The target is an anti-sigma factor antagonist from Planctomycetota: MEQGQPRIEIEYGLDVTFATFTEEKILEEQQIKELQDALDAVIEKNENKKLILNFVNVKFMTSAVLGLLVRVHKKVIELGGKLQLSNLDSNLRRVFEITQLTKVFDIS

The starting binder is a nanobody (VHH): QLQLVESGGGLVQAGGSLRLSCTASGSAFLMGWFRQGPGKEREFVAVIDIDGDITYYVDSVKGRFTISRDNAKNTLYLQMNSLKSEDTAVYYCAALGLYSELQLYWGKGTRVTVSS

Modelled complex:
Amino acid sequence: MEQGQPRIEIEYGLDVTFATFTEEKILEEQQIKELQDALDAVIEKNENKKLILNFVNVKFMTSAVLGLLVRVHKKVIELGGKLQLSNLDSNLRRVFEITQLTKVFDIS
Amino acid sequence: QLQLVESGGGLVQAGGSLRLSCTASGSAFLMGWFRQGPGKEREFVAVIDIDGDITYYVDSVKGRFTISRDNAKNTLYLQMNSLKSEDTAVYYCAALGLYSELQLYWGKGTRVTVSS
Repeated sequence: MEQGQPRIEIEYGLDVTFATFTEEKILEEQQIKELQDALDAVIEKNENKKLILNFVNVKFMTSAVLGLLVRVHKKVIELGGKLQLSNLDSNLRRVFEITQLTKVFDIS
Repeated sequence: QLQLVESGGGLVQAGGSLRLSCTASGSAFLMGWFRQGPGKEREFVAVIDIDGDITYYVDSVKGRFTISRDNAKNTLYLQMNSLKSEDTAVYYCAALGLYSELQLYWGKGTRVTVSS
């Protein structure tokens, strides 16, 4: 756990909420569970606004993070919102492209 | 290191059916099928995630092919119905391991030949 920094930084805008992952590596189960809990709270507050998940700091993640993203996507859509993933590292983006996850997620 | 072994390929007449299997050496979050026809590049066929929340098919096989998985056996299936000559290809199993860094693993492939 990084000292003195939350795992995710939230900026609530009028029409869009930005959620920035603060960690370079998202590999551990407890880490992902904490992210899941934090994002659930953000989604409930965000309702039908657009949510942008910013991966600018993330260089490594496990496939368990994909499970988290599927869950977040389903919850956002249920509330009438939109989900966008931004600033994915090129190596991570390539996996999304090959597996056709670019047809499921809005990626910029 | 995730190892993938395909089986079930063979020679079948147009209009026929085949069922492909792929056994993984461990748990995978996402599993899928790709194929490479004669003189063509490898193309995506279908994908399914561990919970079945994501299922996606290339348009050319939709309605004819069904992807499924048995997580207790770490096994992926592709039921191929109404086969056409253009389905002739080597079919590859691919997977993202559950506990590893995001990395795609590949099987060696199984050959499907559809004759007229």

Residues are numbered sequentially along each chain, not by an antibody scheme. Nothing here is measured; every structure and every effect on binding is predicted.

The site is mostly helical and largely hydrophobic. Binder L102 lies against target M61, S63, L66, L92 and V95, while binder L30, F34, F44 and L104 cover the target stretch from I98 to L101. Binder D53 forms a salt bridge with target K74. The starting nanobody is our first working design.

The first candidate changes binder V to W at position 47 and S to T at position 100. V47 only grazes target T99, and S100 lightly brushes target M61, T62 and S63. If these mutations go ahead, the working design is predicted to remain by far the better binder. W47 rests on target T99 and L101 and hydrogen-bonds to the T99 backbone, and T100 pairs backbones with target S63. But the pose shifts, and binder L30 loses target T99 and L101. The tryptophan may displace it, although neither mutation is isolated.

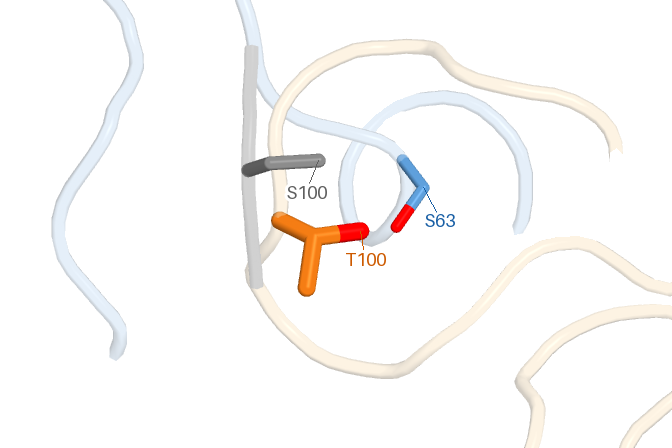
S to T at position 100 beside target S63, with the old side chain gray, the new one orange and target residues blue. Throughout, dashed lines are the polar contacts of just the one model drawn; the text follows the consensus of the predictions, so the two can differ.

Next comes L to M at position 102, where the leucine sits among target M61, S63, L66, L92 and V95 and pairs backbones with M61. Predicted affinity improves, and this becomes the working design. The methionine keeps those neighbors and adds target T62 and F96, though the backbone bond is absent from this model. Binder Y99 also meets target A64. A longer, unbranched side chain probably reaches further into this hydrophobic pocket.

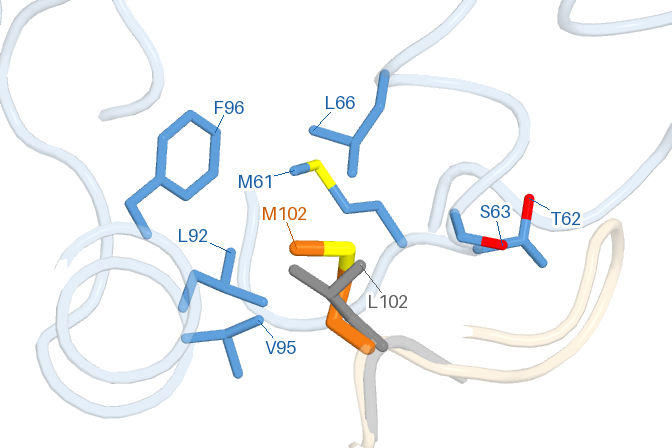
L to M at position 102 among target M61, T62, S63, L66, L92, V95 and F96.

Binder Y56 leans on target Q100 and K103. With Y to K at position 56, the modelled association seems to hold, and the working design stays unchanged. The lysine touches target V104 instead, and some packing elsewhere lapses, including binder I54 on target L101. The aromatic ring appears dispensable.

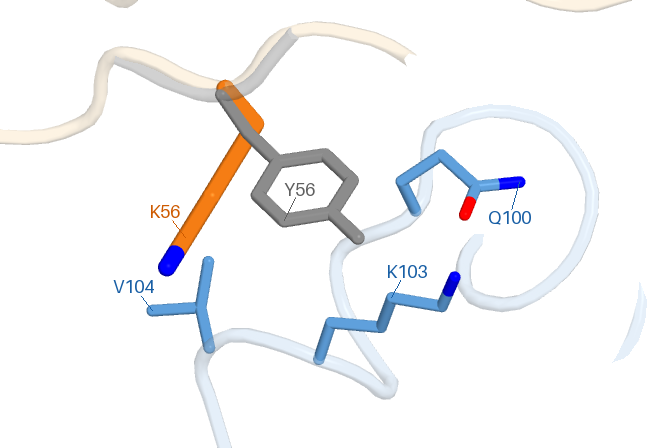
Y to K at position 56 near target Q100, K103 and V104.

Now take Y to W at position 56, beside target Q100 and K103, together with M to R at position 102, in the pocket around target L66, L92 and F96. Swap these in and the nanobody is predicted to end up a far weaker binder, so neither is kept. It can no longer be placed reliably on the target. Burying a charge among hydrophobic residues is a plausible cause, but the tryptophan may contribute.

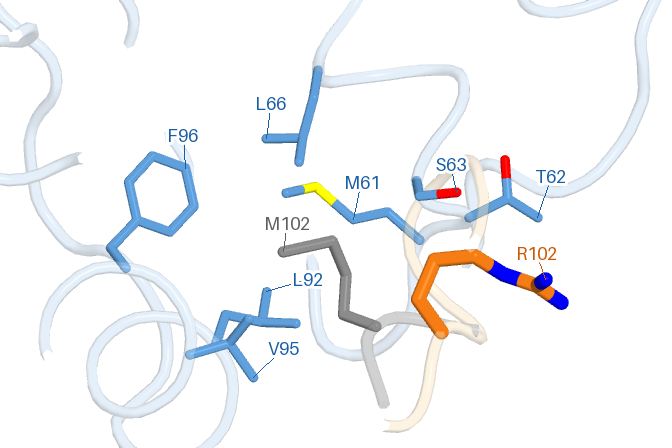
M to R at position 102, laid onto the earlier pose, with target residues including M61, L66, L92 and F96.

Another candidate makes only M to Y at position 102, replacing the methionine that spans target M61 to F96. If this goes ahead, the working design is expected to be much the better binder. No dependable pose emerges. Since leucine and methionine both fit, the pocket probably cannot take a broad, rigid ring with a polar tip.

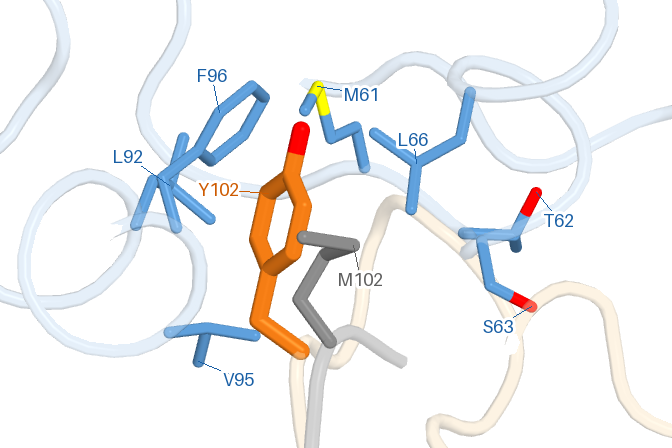
M to Y at position 102, laid onto the earlier pose, with target residues including M61, L66, V95 and F96.

Consider L to I at position 30, where the leucine covers target T99 and L101. Computed affinity worsens sharply, so leucine stays. The isoleucine contacts target L66 instead, and binder D53 loses its packing against target V70. The two residues are isomers, which points to shape: branching next to the backbone may keep isoleucine from lying where leucine does.

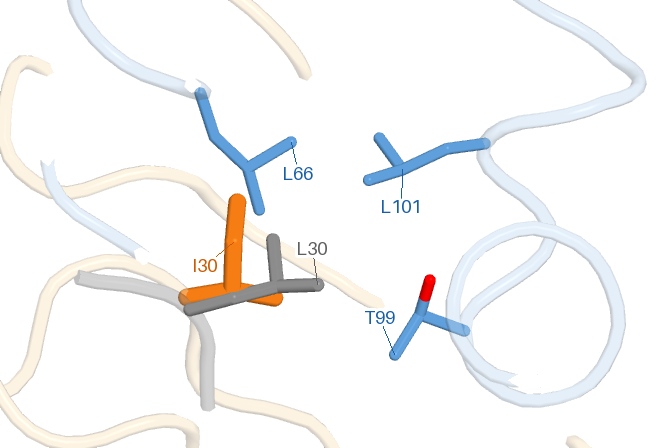
L to I at position 30 with target L66, T99 and L101.

The next candidate pairs V to S at position 47, at the fringe of target T99, with M to Y at position 102, in the target's L92 and V95 pocket. With both, the predicted association seems to deteriorate severely, and the pair is dropped. The binding geometry is uncertain. The tyrosine alone already does comparable harm, so we learn little about the serine, except that it offers no rescue.

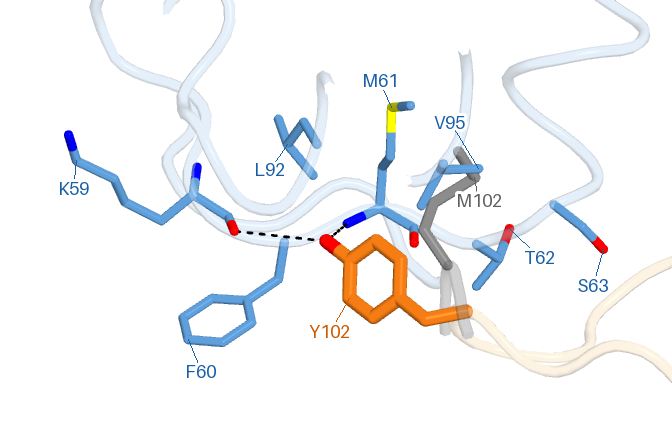
M to Y at position 102 with target K59, F60, M61, T62, S63, L92 and V95.

Binder E101 makes only glancing contact with target M61 and T62. Swap in E to L at position 101 and the nanobody ends up a stronger predicted binder, giving a new working design. The leucine skims those residues plus target L27, F60 and S63, while binder M102 lets go of target T62. Such light contacts hardly explain the gain; removing a charge from beside a hydrophobic patch may be what helps.

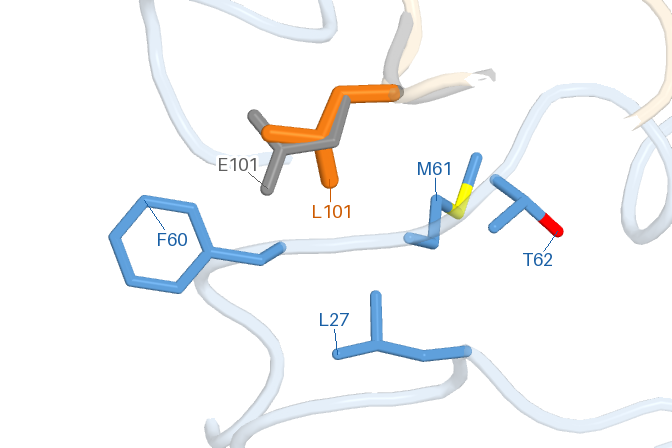
E to L at position 101 near target L27, F60, M61 and T62.

Binder F29 lies over target L66 and G67. If F to V at position 29 goes ahead, the working design is predicted to be roughly matched, so it stays in place. The valine meets target S63 and L66, and binder L30 gains L66. Meanwhile binder D53 loses target V70, and binder G97 its hydrogen bond to target S63. Gains and losses may cancel, and a large ring seems unnecessary here.

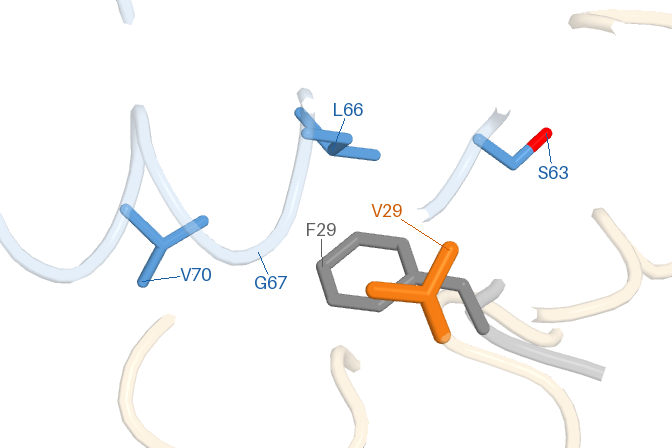
F to V at position 29 with target S63, L66, G67 and V70.

Next is S to G at position 100, whose backbone in the working design hydrogen-bonds to that of target S63. Predicted affinity worsens, and serine is retained. The glycine merely brushes target T62 and S63, and the backbone bond between binder L98 and target A64 also disappears. Glycine's flexibility probably loosens the loop, showing how a side chain can matter even when the backbone makes the contact.

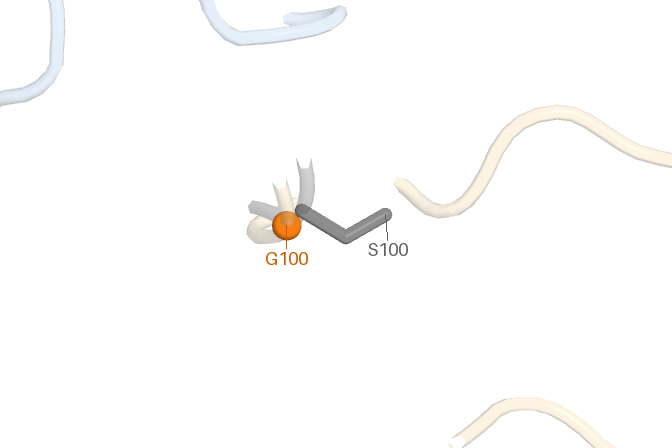
S to G at position 100, with no target residue close enough to be drawn.

In the same binder loop, G97 hydrogen-bonds through its backbone to target S63. With G to Q at position 97, the computed association seems to deteriorate, so glycine stays. The glutamine preserves that bond, but binder L98 again loses its bond to target A64. Adding a side chain may distort the loop, and the repeated loss suggests that this backbone pairing matters.

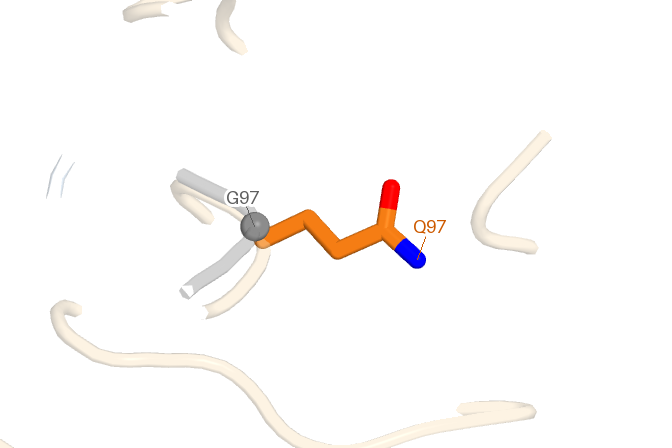
G to Q at position 97, with no target residue near enough to appear.

Take L to Y at position 30, which rests on target T99 and L101, along with Y to F at position 56, which rests on target Q100 and K103. Swap these in and the nanobody is expected to bind far more weakly, so both are discarded. Y30 keeps the leucine's partners, F56 meets target K103 and V104, and binder L96 gains target T99. However, binder D53 no longer sits against target V70 and K74. Since position 56 tolerates lysine, extra bulk at 30 is the likelier cause, though it is not tested alone.

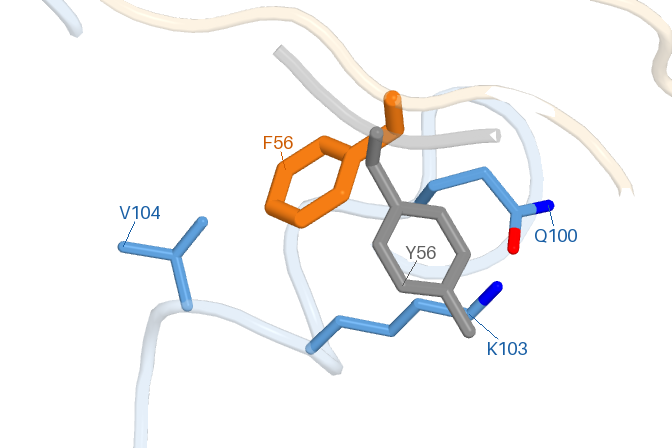
Y to F at position 56 near target Q100, K103 and V104.

Binder V47 only just reaches target T99. If V to L at position 47 goes ahead, the working design is predicted to remain the better binder by a wide margin. There is no trustworthy pose, so contacts cannot explain this. The valine may help shape the nanobody's own binding face.

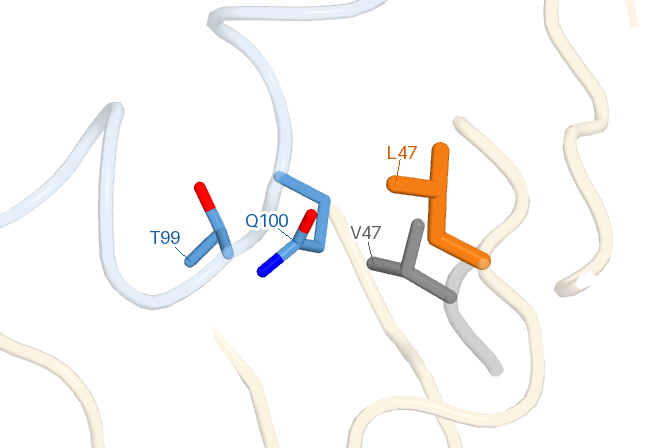
V to L at position 47 with target T99 and Q100.

Another candidate combines F to Q at position 29, over target L66 and G67, with Y to N at position 56, against target Q100 and K103. Predicted affinity improves, and both mutations enter the working design. Q29 lies against target S63 and L66, N56 scarcely reaches target Q100 and V104, and binder L30 gains target L66. Shedding the rings may let the surfaces settle together, but neither mutation can be credited alone, and valine at 29 gives similar new contacts without a gain.

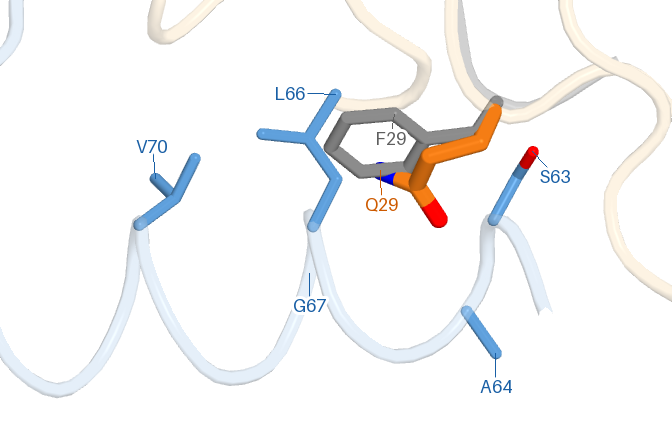
F to Q at position 29 with target S63, A64, L66, G67 and V70.

Binder D49 sits at the edge of contact with target V70. With D to F at position 49, the modelled association seems to deteriorate, and aspartate is kept. The ring presses on target V70 and L101, and binder Q29 and N56 gain hydrogen bonds to the target backbone. Yet binder D53, I54 and L98 lose their packing against target V70, L101 and A64, respectively. The phenylalanine probably competes for surface that its neighbors already cover.

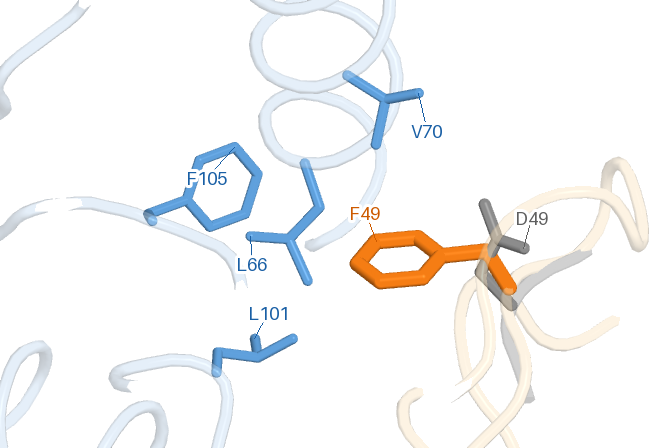
D to F at position 49 among target L66, V70, L101 and F105.

Binder D53 touches target V70 and makes the salt bridge to target K74. Swap in D to S at position 53 and the nanobody is predicted to bind much like the working design, which is left as it is. The serine only grazes V70, and the bridge is gone. That charge pair may be worth little, as is common where water competes for both partners.

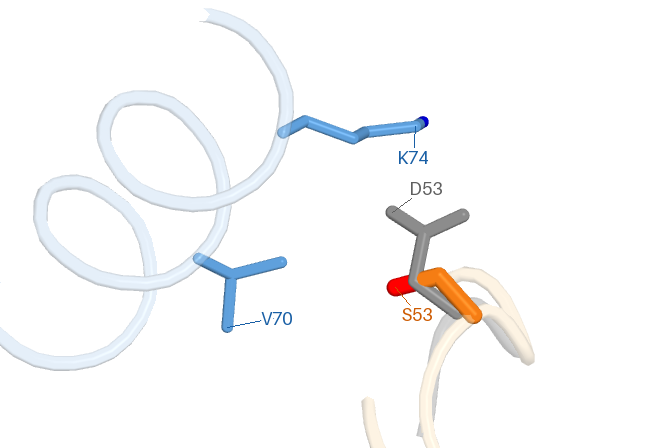
D to S at position 53 beside target V70 and K74.

The best design overall carries F to Q at position 29, Y to N at 56, E to L at 101 and L to M at 102. It has a confidently modelled interface and is predicted to bind far better than the start. Its sequence is: QLQLVESGGGLVQAGGSLRLSCTASGSAQLMGWFRQGPGKEREFVAVIDIDGDITNYVDSVKGRFTISRDNAKNTLYLQMNSLKSEDTAVYYCAALGLYSLMQLYWGKGTRVTVSS

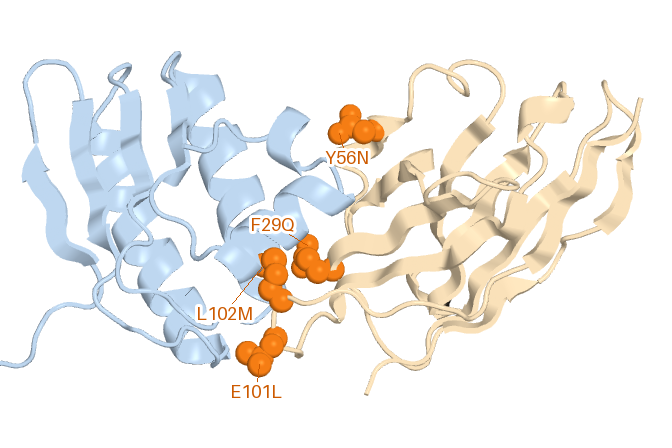
The final complex, with the target pale blue, the binder pale orange and the side chains that differ from the start as orange spheres.

For this target, the predictions favor well-fitted hydrophobic side chains over bulk. They prefer a flexible methionine at binder 102, against target M61, L92 and V95; leucine at binder 30, across target L66, T99 and L101; and leucine over glutamate at binder 101, beside target F60. They also favor keeping binder V47, along with G97 and S100 in the loop whose backbone bonds to target S63 and A64.

Binder positions 29, 53 and 56 are more forgiving, with polar amides at 29 and 56 favored as a pair over the original rings. The predictions argue against tyrosine and probably arginine at binder 102, isoleucine and probably tyrosine at 30, leucine at 47 and phenylalanine at 49. New contacts are no advantage in themselves when they displace ones that already fit.